# A nanobody against bacterial ribosome-binding factor A

The starting design was a 124-residue nanobody that rested mainly through its CDR3 loop on a largely helical face of bacterial ribosome-binding factor A. All structures and effects described here were predicted by computer, not measured.

Target sequence: MNTRVSKIKKSQKESLLRKEISELLQEASLDNPQLQGLSASRVELSADKGIAHIFFFLPEGEGFFEKKLEFLKLFKPSLRKALANRIPGRYVPQLIFRYDNQLEKQIKIESLLDEVKKDFKDDES

Starting nanobody: QVQLVESGGGLVQPGGSLRLSCAASGFTSGNVALGWFRQDPGKEREFVAALIVQPNYAAYADSVKGRFTISRDNAKNTLYLQMNNPKPEDTAVYYCARSDDLLRISRVESYDYWGQGTQVTVSS

Backbone model:
Amino acid sequence: MNTRVSKIKKSQKESLLRKEISELLQEASLDNPQLQGLSASRVELSADKGIAHIFFFLPEGEGFFEKKLEFLKLFKPSLRKALANRIPGRYVPQLIFRYDNQLEKQIKIESLLDEVKKDFKDDES
Amino acid sequence: QVQLVESGGGLVQPGGSLRLSCAASGFTSGNVALGWFRQDPGKEREFVAALIVQPNYAAYADSVKGRFTISRDNAKNTLYLQMNNPKPEDTAVYYCARSDDLLRISRVESYDYWGQGTQVTVSS
């Protein structure tokens, strides 16, 4: 099997799942305000593609996400049913919801660098 | 076979209270949405409140927030709508409904099972 082609196909499916789940959650948030602000930052598929880890970032932090997680889990069957009509193939992965600690760390580092730059006069033209 | 039967409707004075009941039978296992809708003559059904059964999570139309409370008695398979401080504009036929779609719980078209309705009249 061509490993490069397999990685490209997996990455394409991950991007599609991220997009479709974010759109479904945005639609659902119109009726379910506790879903507001929940958008998938990235998706990681397991090697057999049977499990999709859906990562979320919230400015309020991981503790706030954990408060929403119990509610979000209720939507797994409805999300999987809707995904069956939106993704190609006959198999919809199981969904596991995660907080995106990686993205949070990256944002914190960028914010600290911006604060340091702000403390020194920045002469841009 | 899912069956929904509303009761508890009637005449109520503004500022009073009334509790609607919906007896559910044929309830299947799994997580569902149970909702209350209302309808004026000649108009479309309007969302009032919905409850996601497990865990009990409630959503409300803006027009009833803070005044109406949806709840469920698991032992009796009964859905309730507690109507506090009703207003004349709350006068309508109230319907109980059930849906398997948790994504769109305020939408009439998401609900597959409906009761016969109960009249609520708020005197002016």

Numbering runs sequentially along each chain, without an antibody scheme. In CDR3, L102 lay against target L74 and F75, and its backbone hydrogen-bonded to target N32 and S78. Binder L103 touched target A28, F75, S78 and L79. Binder R104 formed a salt bridge with target E27, while I105 leaned on target D31 and S106 hydrogen-bonded to it. From CDR2, P55 reached target L74.

Every substitution below was on the binder, and each round started from the best design so far, called the parent sequence.

## CDR2 and the middle of CDR3

In round 1, Y57R with L103Y rendered the binder less sticky toward the target, as predicted. No reliable pose emerged. Y57 had only grazed the target, whereas L103 sat among mostly nonpolar residues, where a tyrosine may have been too bulky. The pair could not be separated.

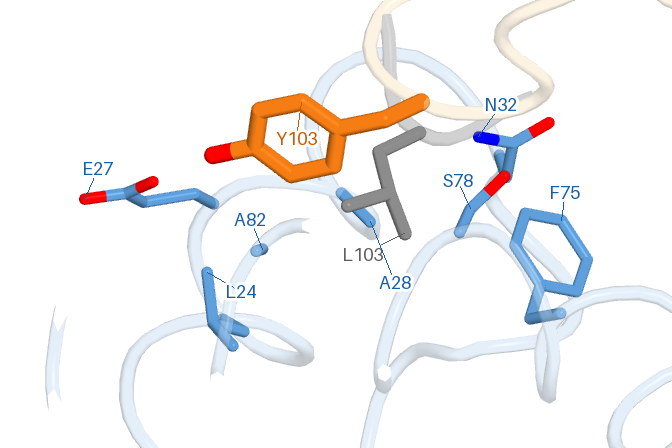
L103Y overlaid on the parent pose near target A28, F75 and S78, with the old side chain gray, the new one orange and target residues blue. Throughout, dashed lines are the polar contacts of just the one model drawn; some don't hold up in repeat predictions, and the text doesn't count them.

In round 2, with Y57L and R104K, predicted recognition of the target was about equal to that of the parent sequence, which stayed. L57 settled against target F71. Lysine kept the salt bridge to target E27 but came near the like-charged target R86, and binder L102 lost its contacts with target N32 and L74. Gains and losses may have cancelled.

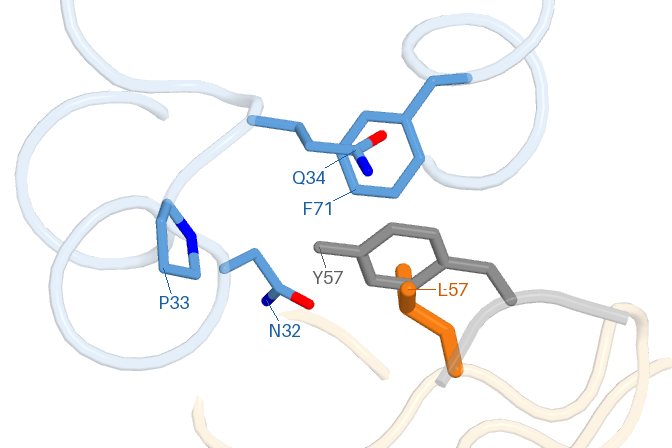
Y57L beside target N32, P33, Q34 and F71.

Round 3 put R104P on the binder; predicted affinity decreased, and the pose became uncertain. Proline cannot form the salt bridge to target E27 and also restricts the backbone, so either effect could have been responsible.

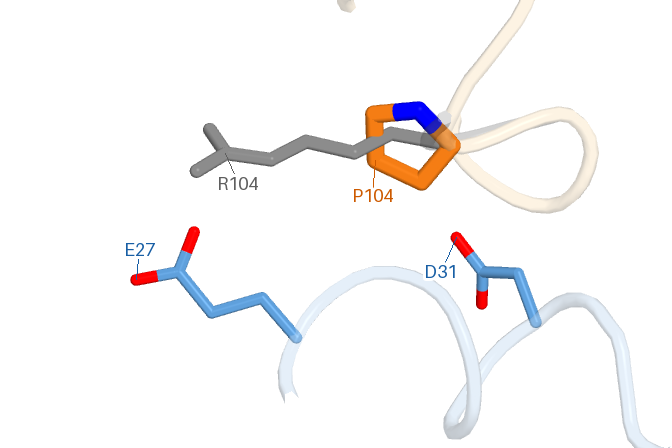
R104P overlaid on the parent pose near target E27 and D31.

The bottom line on D101T in round 4 was greatly improved predicted binding, and it became the parent sequence. Both side chains merely brushed target S78. However, binder R104 gained a contact with target L30 and a salt bridge to D31, while binder L103 left target A28. Removing a negative charge near an acidic patch may have helped the arginine engage it.

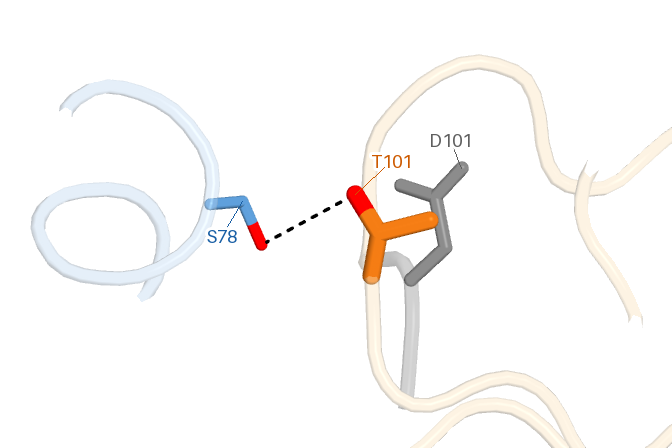
D101T next to target S78.

## Along CDR3 and across to CDR2

In round 5, I105H with S106N presumably made the binder far inferior to the parent sequence, leaving no dependable pose. Both original residues had hydrogen-bonded to target D31 through the backbone, with I105 adding packing and S106 a further hydrogen bond. The replacements may not have suited that close arrangement.

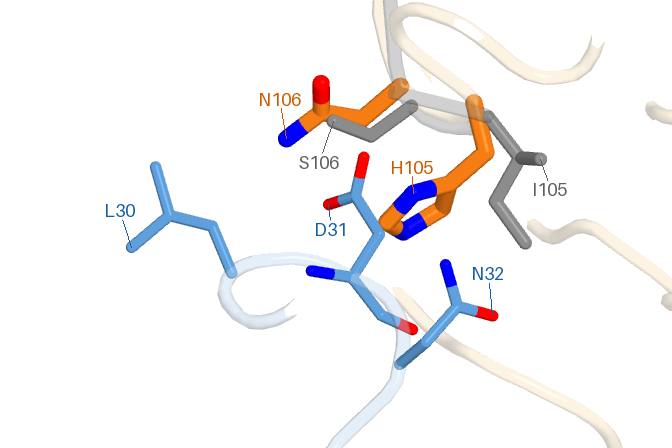
I105H and S106N overlaid on the parent pose near target L30, D31 and N32.

Against the parent sequence, round 6's Y57S with L102F likely lost on binding by a wide margin. Serine gave up the tyrosine's contacts with target Q34 and F71. F102 touched target F75 and S78 but lacked the leucine's contact with L74 and its backbone hydrogen bond to S78. The ring may have displaced the loop, though neither substitution was tested alone.

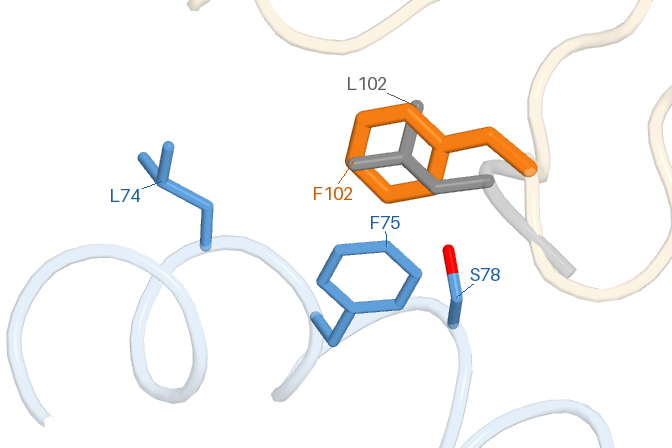
L102F among target L74, F75 and S78.

In round 7, V108R was predicted to leave the binder about as sticky as before, and was not kept. Neither residue made lasting contact with the target, which probably explains the tolerance. A new contact between binder Y57 and target N32 brought no evident benefit.

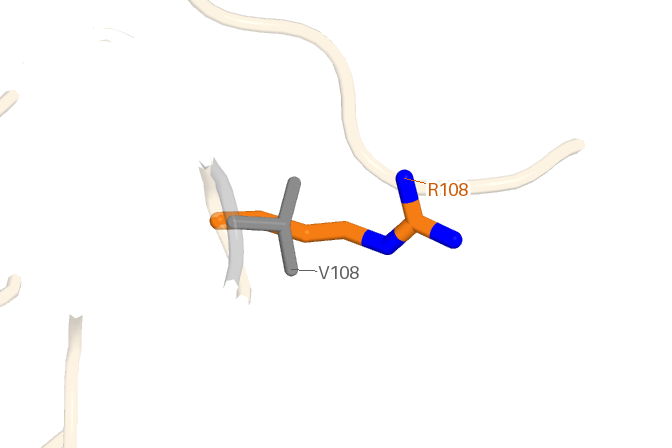
V108R, with no target residue close enough to draw.

In round 8's variant, L103A with I105V, predicted recognition was much poorer, and no trustworthy pose was found. L103 had rested on target F75 and S78, and I105 on target D31. Trimming both probably removed too much packing.

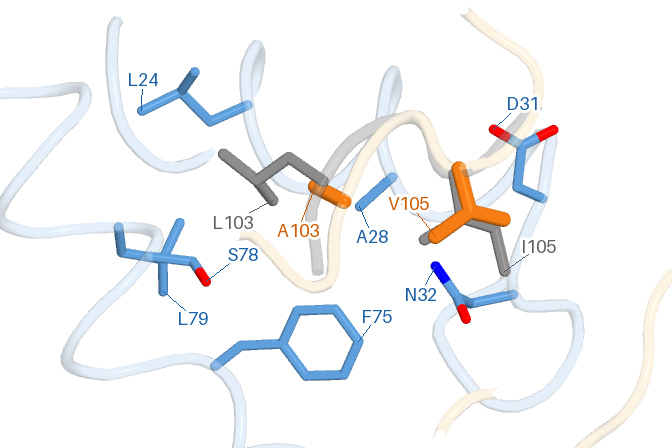
L103A and I105V overlaid on the parent pose near target D31, F75, S78 and L79.

## Around target F71, L74 and S78

Round 9 put P55V and Y57A on the binder; predicted affinity increased, and both were carried forward. Valine kept the proline's contact with target L74, and binder Q54 gained one there. Alanine left target Q34 and only skimmed F71. Together they may have let CDR2 sit closer to this hydrophobic patch.

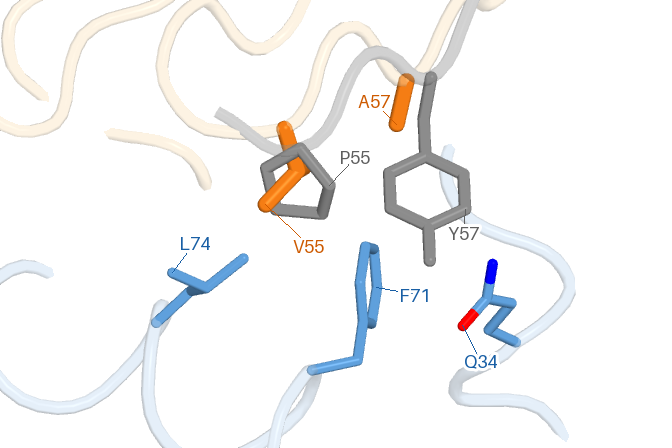
P55V and Y57A near target Q34, F71 and L74.

Round 10 came down to this: T101N left predicted binding essentially unaffected, so threonine stayed. Asparagine also just brushed target S78, although binder N31 gained packing against target L74. With two neutral residues performing alike, losing the aspartate's charge looked like the important part of round 4.

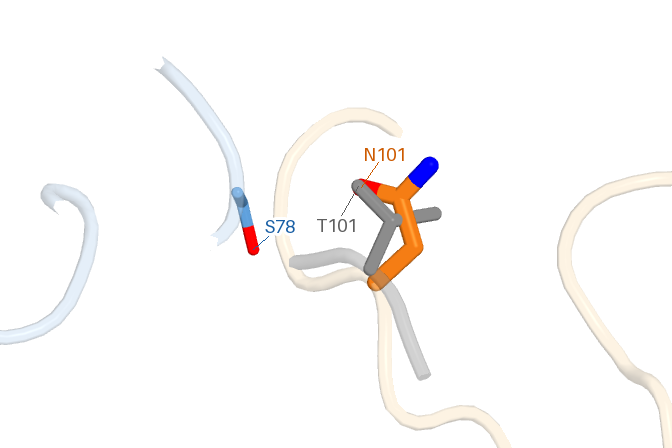
T101N next to target S78.

In round 11, V55I with A57P presumably made the binder inferior to the parent sequence. Isoleucine reached target F71 as well as L74, and proline, like alanine, hardly met F71. Binder N31 lost a hydrogen bond to the backbone of target L74, perhaps because added bulk or stiffness shifted the loops.

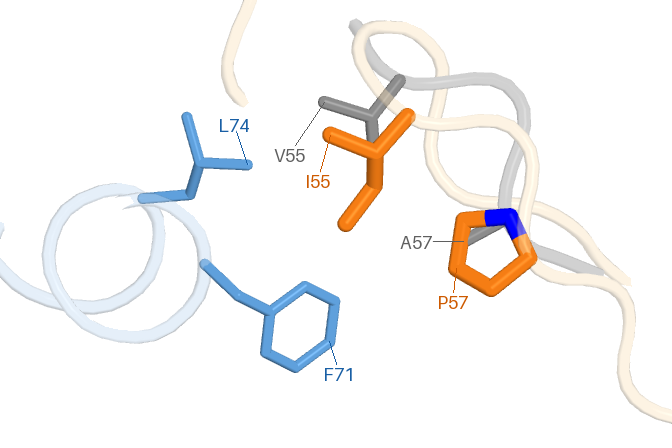
V55I and A57P beside target F71 and L74.

## The acidic patch at target E27 and D31

Against the parent sequence, T101N with S106H in round 12 likely lost heavily, and the pose could not be placed reliably. T101N alone had been neutral, which pointed to S106H. Histidine probably could not reproduce the compact serine's hydrogen bonding to target D31.

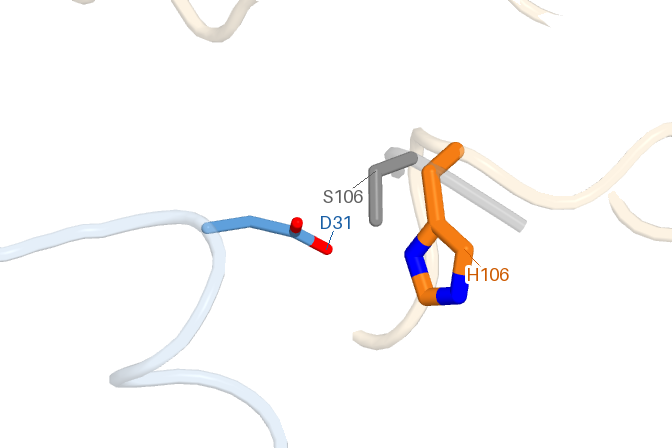
S106H beside target D31.

In round 13, V55I with R104Q rendered the modelled binder far less sticky. Isoleucine again touched target F71 and L74. Glutamine kept contact with target E27 but lost L30 and the salt bridge to D31. The missing charge was a plausible cause, although V55I had also been part of round 11's decline.

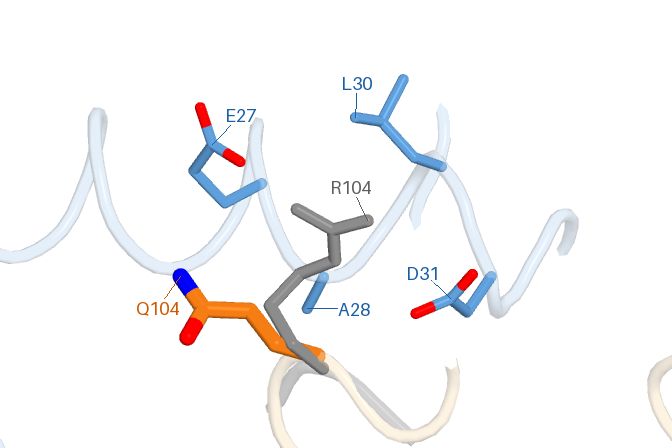
R104Q near target E27, A28, L30 and D31.

## CDR1 and the edges of the interface

In round 14's variant, S29F with L34M, predicted recognition improved, making it the new parent sequence. Neither CDR1 position held contact with the target before or after. Elsewhere, binder N31, I52 and A57 gained packing against target L74, F75 and F71 respectively, while binder L103 left target L79. The effect seemed indirect, and the contacts did not reveal its cause.

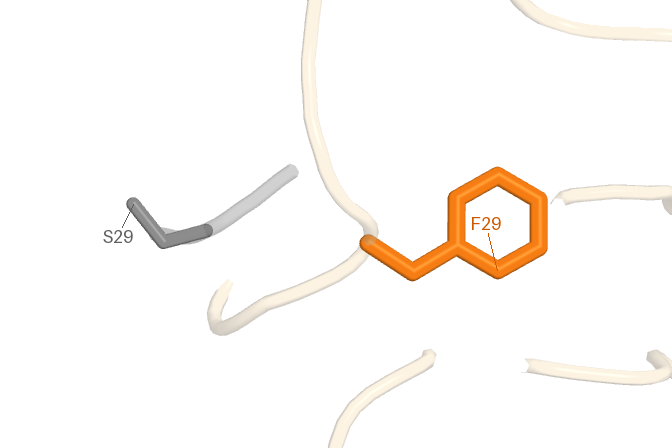
S29F, with the old binder overlaid on the new pose and no target residue close enough to draw.

Round 15 put I105F and S106R on the binder; predicted affinity decreased sharply. Both backbone hydrogen bonds to target D31 survived and F105 reached target N32, but the serine's additional hydrogen bond vanished. Binder I52 lost target F75, and V55 and A57 lost target F71. The larger residues may have levered CDR2 away.

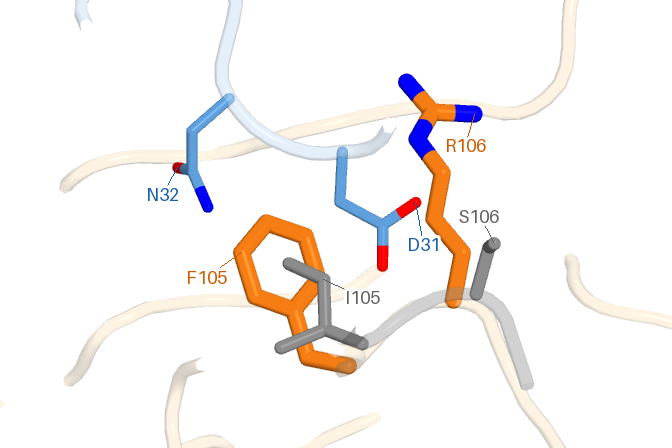
I105F and S106R beside target D31 and N32.

The bottom line on round 16, Q54A with V108R, was little change in predicted binding, so neither was kept. Alanine gave up only a faint contact with target L74, and position 108 again stayed clear of the target.

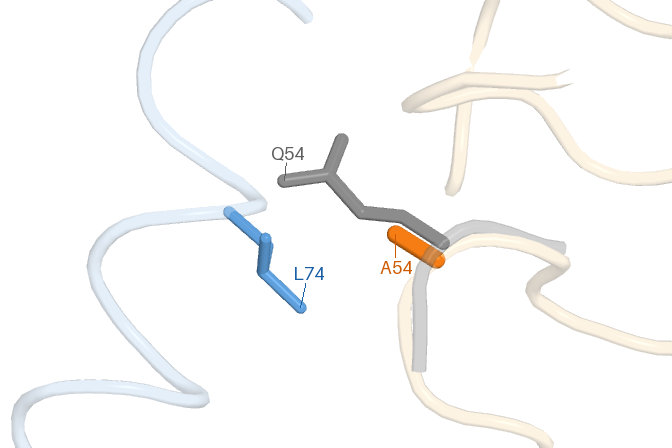
Q54A near target L74.

## What this target wants

The best design came from round 14 and carried S29F, L34M, P55V, Y57A and D101T. Its predicted binding was far better than the start's, with a confidently modelled interface.

Final nanobody: QVQLVESGGGLVQPGGSLRLSCAASGFTFGNVAMGWFRQDPGKEREFVAALIVQVNAAAYADSVKGRFTISRDNAKNTLYLQMNNPKPEDTAVYYCARSDTLLRISRVESYDYWGQGTQVTVSS

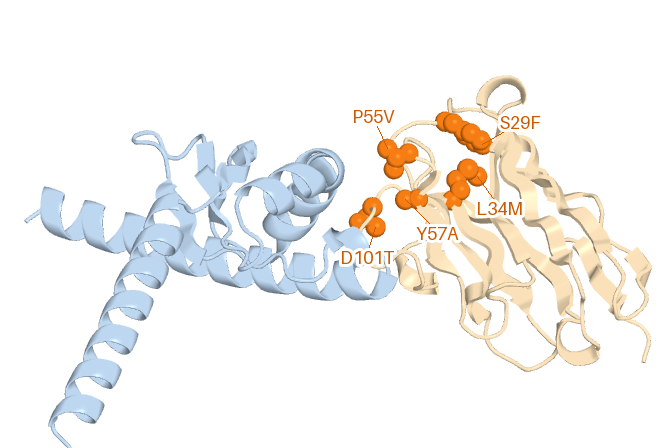
The final complex, with the target pale blue, the binder pale orange and side chains that differ from the start as orange spheres.

The predictions favored modest aliphatic side chains against target F71, L74 and F75, supplied by binder I52, V55, A57 and L102. Binder N31 and the L102 backbone added hydrogen bonds to target L74 and S78, and leucine at binder 103 rested against S78.

At the acidic patch, they favored a positive charge at binder 104, isoleucine at 105 and serine at 106, all gripping target D31, with a neutral residue nearby at 101. Binder positions 54 and 108 appeared tolerant.

The predictions argued against aspartate at 101, an uncharged residue at 104 and anything larger than serine at 106. Even arginine at 106, despite facing an aspartate, came with a large predicted loss. Variants with aromatics at 102, 103 or 105, or with 103 and 105 trimmed, also fared worse, though that evidence all came from paired substitutions.